# A minibinder for the Peptoniphilus manganese transport regulator

Target, the manganese transport regulator: MSPSKEDYIKNIFKDIEERGYSLNKDLSFYLKVSKPSVTEMIKKLSEEGLVYVENQKIYLTRDGEKIAKKLISIHRLWEQFLEKVLDFDEDEIHDQADLLEHATGDKLMESLNKHLDYPKICPHGQKVYINLED

Starting binder, 87 residues: SRLERFARQYVAEFRRMQGRRIARILRSGRNVDEQLRELFESYVSDHRQDLVRAWVRFMGIEDDDVDYDELNRAIEIALEIVIREPQ

Computed backbone of the complex, before any changes:
């Protein structure tokens, strides 16, 4: 199964947090796809107004950044819920949160967020972006 | 070798992060090598970006200078370590 648009956007965002941009060759490695496949997806994401390319460096637009922050926030909310509410095995929390984030619609996300009292920081010190001010 | 040094560092991280799953596999006593291979390969697949970060730090290179063929060879070495030295 080929990586989704969401997988690309998350990996691009993480690169941007670390060094300010992403690269085709790095995404090819992260997502285990060919460089031409990355080029094709980046063109699609650009056409949708989610990314842009400048001097061979890949960046997120404001809309792309919003999508990335939402996905990462859902992931971190699930990690907190699994750890603190369900006492889930620590080495399985990340894998389970990965599965759940793709299945979490807006209503479920809002309910989960409310249940956890709108945390700004997860127990591991990482940002829950949907609860932070722009 | 430098690749082996990285591989051992990465295996140590893998064992720390996946300790409970590794222990379950070892206790099962069934198809241990194949289960460890699957776990390691899944872990690498799910953490490829973190792998690249660790590599960049270990090698002292610029983020743009990753030789992915060399990195893949180091990961093959890491897998052999996981299988031969399961603890």
């Amino acid at each position: 199964m080929s990586p989704s648009k969401e997988d690309y956007i998350k990996n691009i965002f993480k690169d941007i947090e670390e060094r300010g941009y992403s690269l085709n060759k790095d995404l090819s490695f992260y997502l285990k796809v060919s460089k031409p496949s990355v080029t094709e997806m980046i063109k699609k994401l650009s056409e949708e107004g989610l990314v842009y390319v400048e001097n061979q460096k890949i960046y997120l637009t404001r809309d792309g950044e919003k999508i990335a922050k939402k996905l990462i926030s859902i992931h971190r909310l699930w990690e907190q819920f699994l750890e603190k509410v369900l006492d889930f095995d620590e080495d399985e929390i990340h894998d389970q949160a990965d599965l759940l984030e793709h299945a979490t619609g807006d209503k479920l996300m809002e309910s989960l967020n409310k249940h956890l009292d709108y945390p700004k920081i997860c127990p591991h010190g990482q940002k829950v972006y949907i609860n932070l001010e722009d | 070798s430098r690749l082996e040094r990285f591989a051992r560092q990465y295996v140590a991280e893998f064992r720390r992060m996946q300790g409970r799953r590794i222990a379950r596999i070892l206790r099962s006593g069934r198809n241990v090598d194949e289960q460890l291979r699957e776990l390691f390969e899944s872990y690498v697949s799910d953490h490829r970006q973190d792998l690249v970060r660790a590599w960049v730090r270990f090698m002292g290179i610029e983020d743009d200078d990753v030789d992915y063929d060399e990195l893949n060879r180091a990961i093959e070495i890491a897998l052999e370590i996981v299988i031969r030295e399961p603890q």

The site is mostly helical. The binder's helix 1 faces an acidic stretch of the target that includes Asp89, Asp91, Glu92 and Asp95. Helices 2 and 3 meet the target's aromatic Phe29 and Tyr30 and their polar neighbors, while a binder loop lies by the target's Arg19.

All structures here are computer models, and every binding outcome is calculated from them rather than measured. Each design places one binder mutation in the parent sequence, meaning the best design so far.

## Helix 2 at position 45

Ser45 makes no steady contact with the target. Is there any binding benefit from p.Ser45Asp?

Prediction: Yes, a large predicted benefit. Asp45 rests against the target's Lys32 and forms a salt bridge with it, and the binder's Arg48 now reaches that lysine too. The new charge pair probably drives the gain. This design becomes the parent sequence.

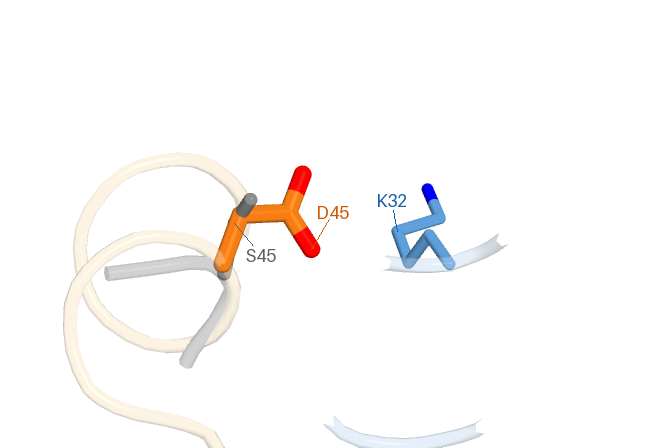
The p.Ser45Asp mutation beside Lys32, with the old side chain gray, the new one orange and the target residue blue. Dashes in these pictures mark polar contacts in a single prediction; the text counts only contacts that most of the models share.

Asp45 now pairs with the target's Lys32. What's the binding verdict on p.Asp45Trp?

Prediction: Unfavorable, with much weaker binding expected. The binder has no reliable modelled position on the target. Tryptophan cannot replace the negative charge, and its bulk may add to the problem.

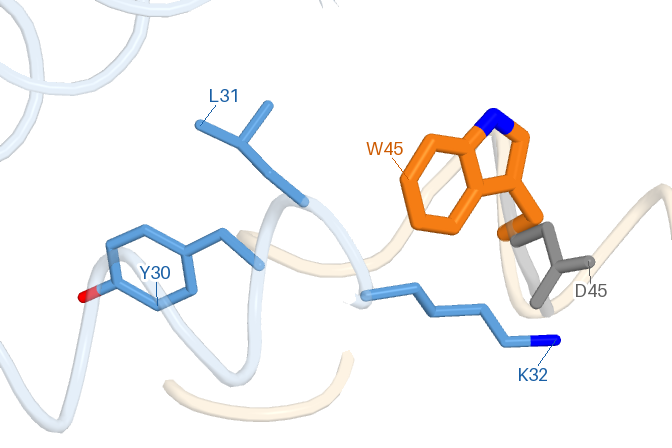
The p.Asp45Trp variant overlaid on the parent pose, near the target's Tyr30, Leu31 and Lys32.

## Helices 1 and 3

Gln18, in helix 1, only grazes the target's Asp91. Does p.Gln18Phe do anything to binding at all?

Prediction: Yes, it greatly weakens computed binding, and no dependable arrangement of the complex emerges. The faint original contact does not explain so large a loss.

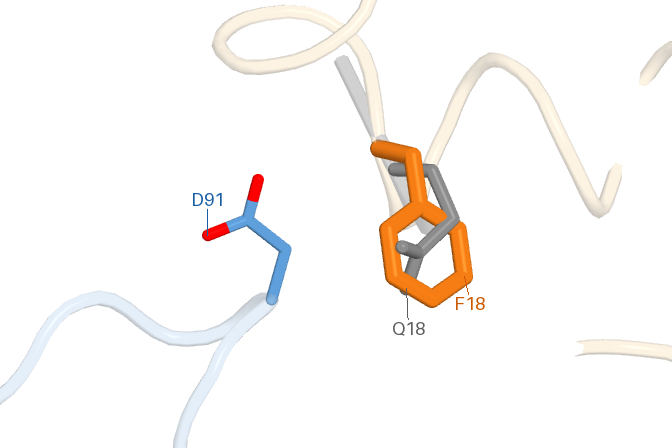
The p.Gln18Phe variant overlaid on the parent pose, with the target's Asp91.

Arg20, in helix 1, forms a salt bridge with the target's Asp89 and lies against Asp91, to which its backbone hydrogen-bonds. With p.Arg20Asn, is binding tightened or loosened?

Prediction: Loosened a great deal, by the look of the model, which cannot place the binder with confidence. Short, neutral asparagine probably lacks the reach and charge that suit this acidic patch.

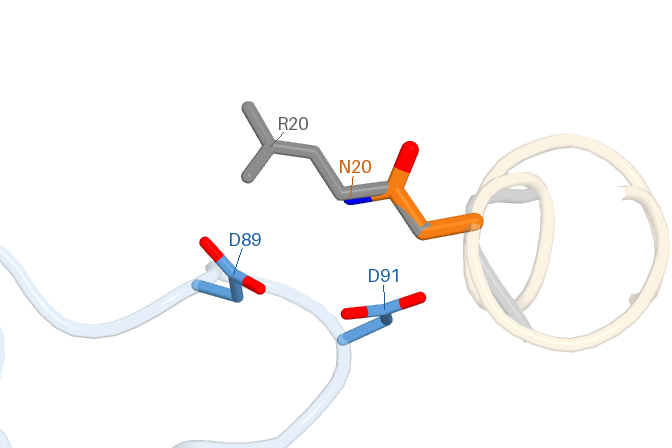
The p.Arg20Asn variant overlaid on the parent pose, with the target's Asp89 and Asp91.

Tyr68, in helix 3, touches the target's Asp26 and Phe29 and hydrogen-bonds to Asp26. Does p.Tyr68Arg bring any binding benefit?

Prediction: None. It is a major predicted liability, and the binder's placement becomes uncertain. Arginine could in principle pair with the aspartate, but it is probably a poor substitute for a ring beside Phe29.

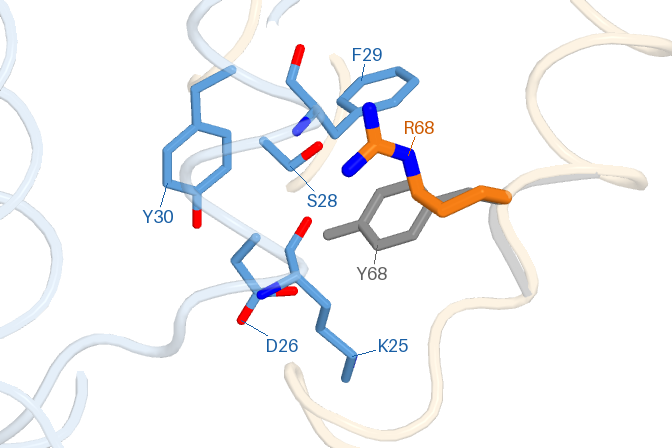
The p.Tyr68Arg variant overlaid on the parent pose, near target residues including Lys25, Asp26 and Phe29.

Met17, in helix 1, just brushes the target's Asp91. What's the binding verdict on p.Met17His?

Prediction: Unfavorable, with far weaker computed binding and no trustworthy docking. Target contacts offer little explanation, though methionine may help support the binder's own fold.

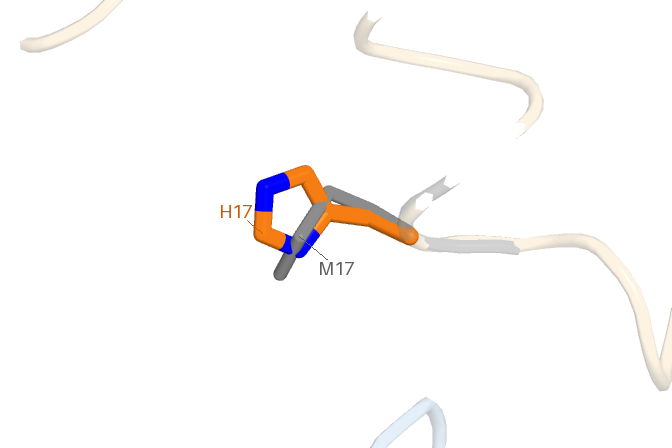
The p.Met17His variant overlaid on the parent pose, with no target residue close enough to draw.

## The loop and helix 2

Asp63, in the loop, lies against the target's Arg19. Does p.Asp63Phe do anything to binding?

Prediction: Yes, it strengthens predicted binding. Phe63 keeps the Arg19 contact and adds the target's Glu18. Both charged residues have hydrocarbon stems, which a broad ring can plausibly cover. Phe63 joins Asp45 in the parent sequence.

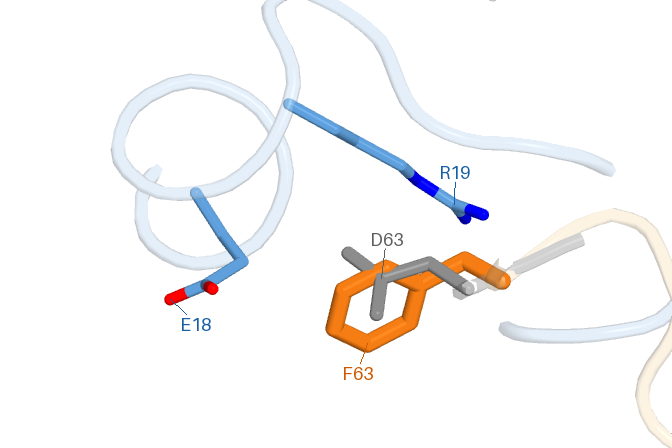
The p.Asp63Phe mutation beside the target's Glu18 and Arg19.

Gln49, in helix 2, nestles against the target's Asn11, Lys14 and Tyr30, hydrogen-bonding to Asp15 and the Asn11 backbone. With p.Gln49Ile, is binding tightened or loosened?

Prediction: Greatly loosened, according to the model. Ile49 holds no consistent contact with the target. Its branched, nonpolar side chain cannot form glutamine's hydrogen bonds, which likely accounts for the loss.

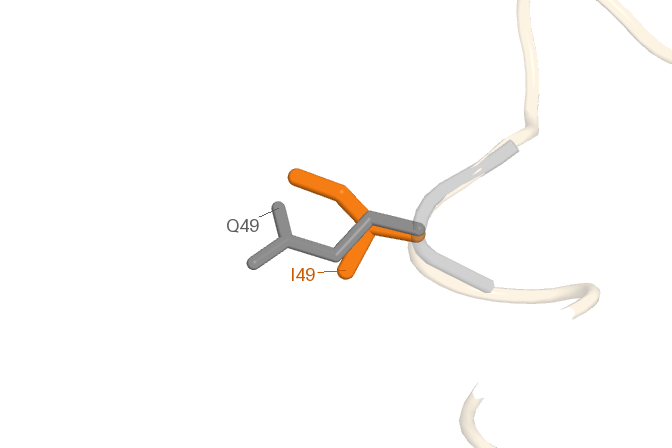
The p.Gln49Ile mutation, with the parent binder overlaid on the new pose and no target residue close enough to draw.

The loop's Phe63 covers the target's Glu18 and Arg19. Is there any binding benefit from p.Phe63Ala?

Prediction: None, it is a predicted liability. Ala63 still touches Arg19 but no longer reaches Glu18. This suggests that phenylalanine contributes through its larger surface, beyond simply replacing the original acid.

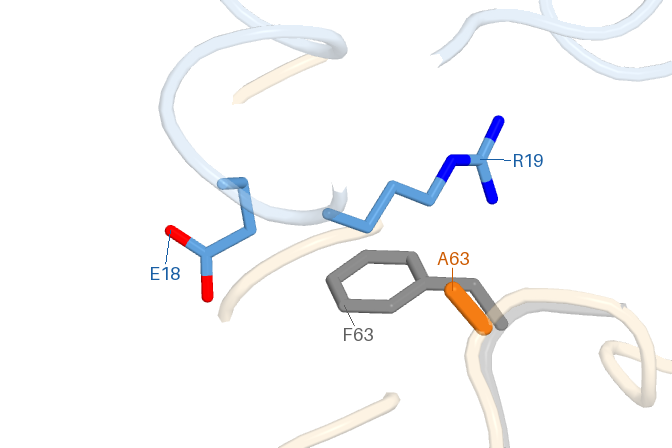
The p.Phe63Ala mutation beside the target's Glu18 and Arg19.

Arg48, in helix 2, hydrogen-bonds to the backbone of the target's Phe29 and lies along Phe29, Tyr30 and the similarly charged Lys32. What's the binding verdict on p.Arg48Gly?

Prediction: Unfavorable, with much weaker modelled binding. Gly48 scarcely reaches Tyr30, and the binder's Asp45 loses its salt bridge to Lys32. New hydrogen bonds elsewhere do not compensate. Arginine probably both covers the aromatic patch and steadies the neighboring charge pair, and glycine may also loosen the helix.

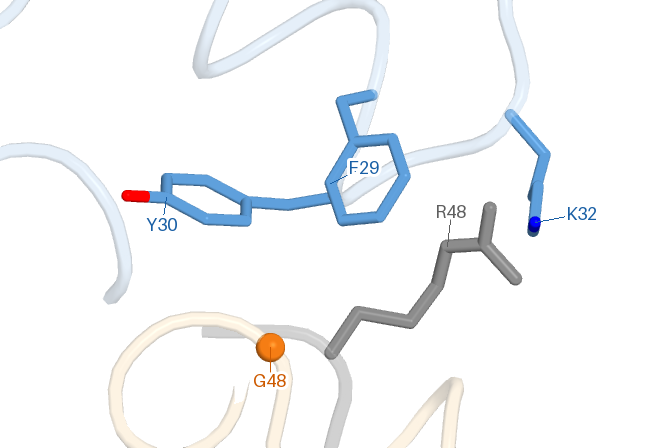
The p.Arg48Gly mutation with the target's Phe29, Tyr30 and Lys32.

In helix 2, Asp45 offers the target's Lys32 both close contact and an opposite charge. Does p.Asp45Leu affect binding at all?

Prediction: Yes, it sharply weakens expected binding. Leu45 still touches Lys32, but the salt bridge is gone, as is the binder's Arg48 contact with that lysine. Serine, tryptophan and leucine all trail aspartate, which points to charge as the useful feature.

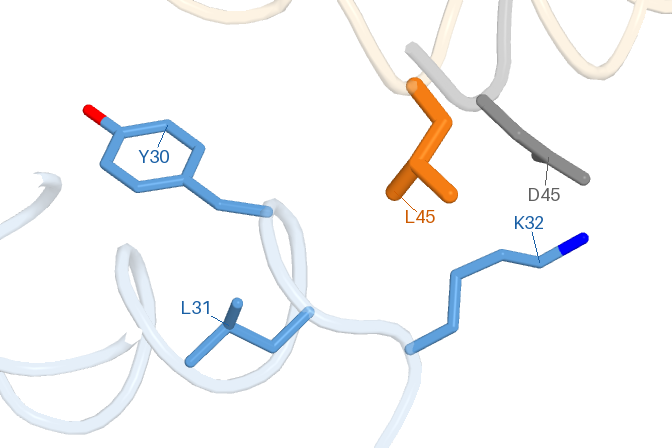
The p.Asp45Leu mutation with the target's Tyr30, Leu31 and Lys32.

## Helix 3, the loop and helix 1

In the current parent sequence, Tyr68 of helix 3 rests on the target's Lys25, Asp26 and Phe29 and hydrogen-bonds to Asp26. Does p.Tyr68Asn tighten or loosen binding?

Prediction: It loosens computed binding severely, leaving no convincing bound arrangement. Asparagine, like arginine, can donate hydrogen bonds, so the two results suggest that tyrosine's ring matters, perhaps for both packing and aiming its hydroxyl.

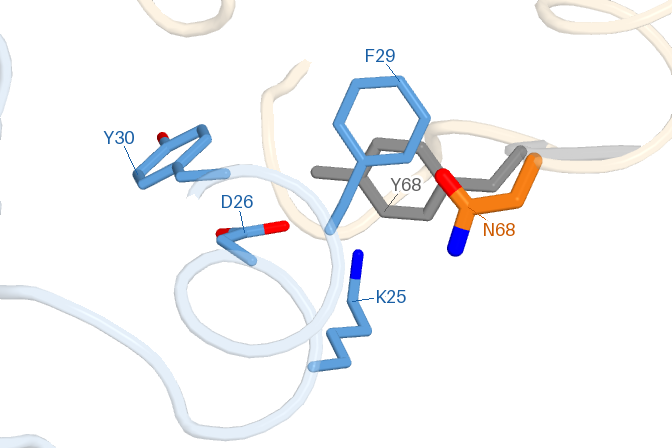
The p.Tyr68Asn variant overlaid on the parent pose, with the target's Lys25, Asp26, Phe29 and Tyr30.

Phe63 extends from the loop to the target's Glu18 and Arg19. Does binding gain anything from p.Phe63Pro?

Prediction: Nothing, and the predicted cost is large. Pro63 touches only Arg19, and the binder's Asp64 loses its salt bridge to that arginine. Proline's constrained backbone may distort the loop, which would explain why it costs more than alanine.

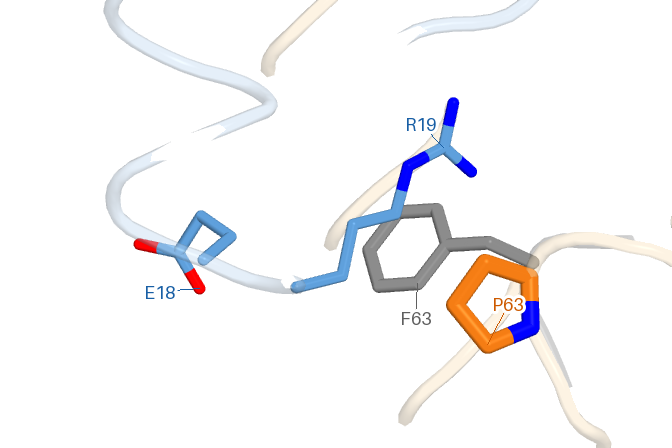
The p.Phe63Pro mutation beside the target's Glu18 and Arg19.

Gly19, in helix 1, has only a glancing contact with the target's Asp91. What's the binding verdict on p.Gly19Tyr?

Prediction: Indifferent, with no real change expected. Tyr19 also merely skims Asp91, so the ring seems to find room without finding a useful partner. The parent sequence keeps Gly19.

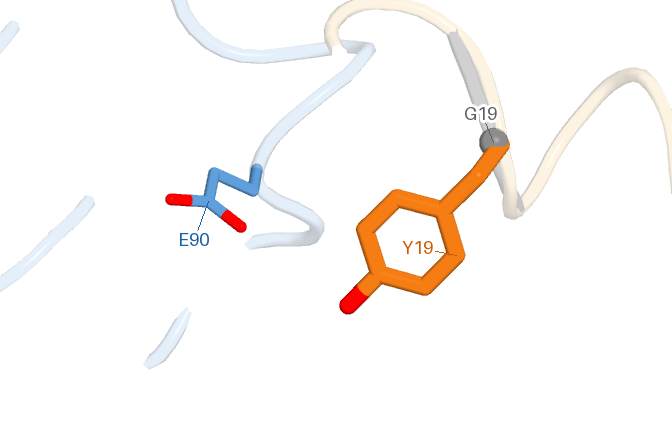
The p.Gly19Tyr mutation with the target's Glu90.

## Helix 2 beside the target's Tyr30

Arg48 spans the target's Phe29, Tyr30 and Lys32 and hydrogen-bonds to the Phe29 backbone. Does p.Arg48Leu do anything to binding?

Prediction: Yes, it weakens modelled binding greatly. Leu48 still meets both rings but loses the hydrogen bond and the Lys32 contact. The binder shifts, and its Arg20 and Arg21 lose their salt bridges to the target's Asp89 and Asp95, respectively. Nonpolar packing alone appears insufficient to hold the binder in register.

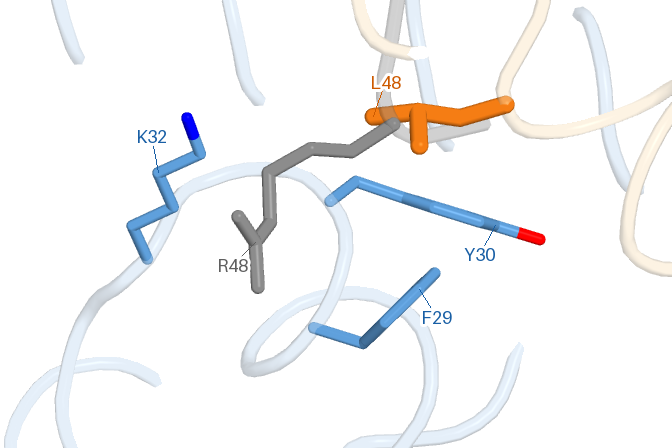
The p.Arg48Leu mutation with the target's Phe29, Tyr30 and Lys32.

Gln49 touches the target's Asn11, Lys14 and Tyr30, with hydrogen bonds to Asp15 and the Asn11 backbone. With p.Gln49Arg, is binding tightened or loosened?

Prediction: Seemingly neither, as computed. Arg49 keeps the bond to the Asn11 backbone, gains another to that residue, and forms salt bridges with the target's Asp15 and Glu18. Losses in helix 1 may offset these gains: Arg20 gives up its backbone hydrogen bond to the target's Asp91, and Arg21 its salt bridge to Asp95. The parent sequence keeps Gln49.

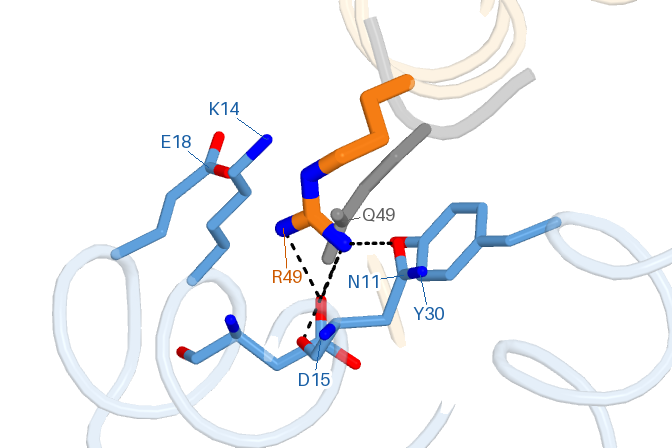
The p.Gln49Arg mutation among the target's Asn11, Lys14, Asp15, Glu18 and Tyr30.

## The whole interface

The best design carries p.Ser45Asp and p.Asp63Phe. Its interface is modelled with confidence, and its predicted binding is far better than that of the starting binder.

Its sequence: SRLERFARQYVAEFRRMQGRRIARILRSGRNVDEQLRELFESYVDDHRQDLVRAWVRFMGIEFDDVDYDELNRAIEIALEIVIREPQ

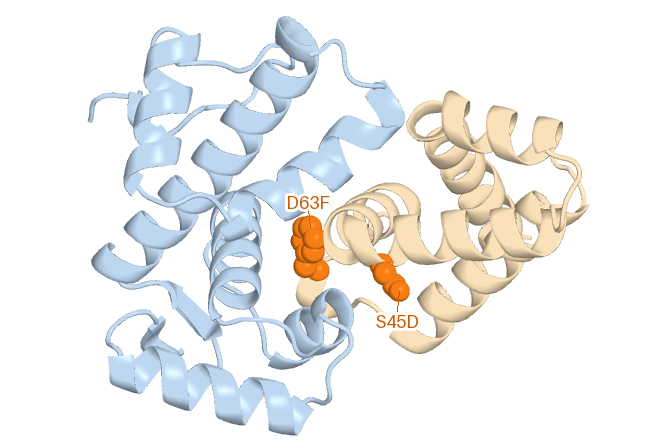
The final complex, with the target pale blue, the binder pale orange and the side chains changed by p.Ser45Asp and p.Asp63Phe as orange spheres.

On helix 2, the predictions favor a negative charge at position 45 for the target's Lys32, and arginine at 48 to combine packing with a hydrogen bond at Phe29. Position 49 suits a long hydrogen-bond donor, glutamine or arginine, facing the target's Asn11 and Asp15.

Elsewhere, they favor arginine at binder position 20 for the acidic stretch, a broad ring at 63 over the target's Glu18 and Arg19, and tyrosine at 68 beside its Asp26 and Phe29. The binder's Arg21, Arg24, Arg53 and Asp64 add salt bridges, and its Leu51, Val52 and Leu71 gather around the target's Phe29, though no mutation tests them.

The predictions argue against nonpolar replacements at binder positions 45, 48 and 49, glycine at 48, asparagine at 20, and losing the ring at 63 or 68. They also favor keeping Met17 and Gln18. Position 19 tolerates tyrosine, but these neighbors show that slight contact with the target does not always make a residue free to change.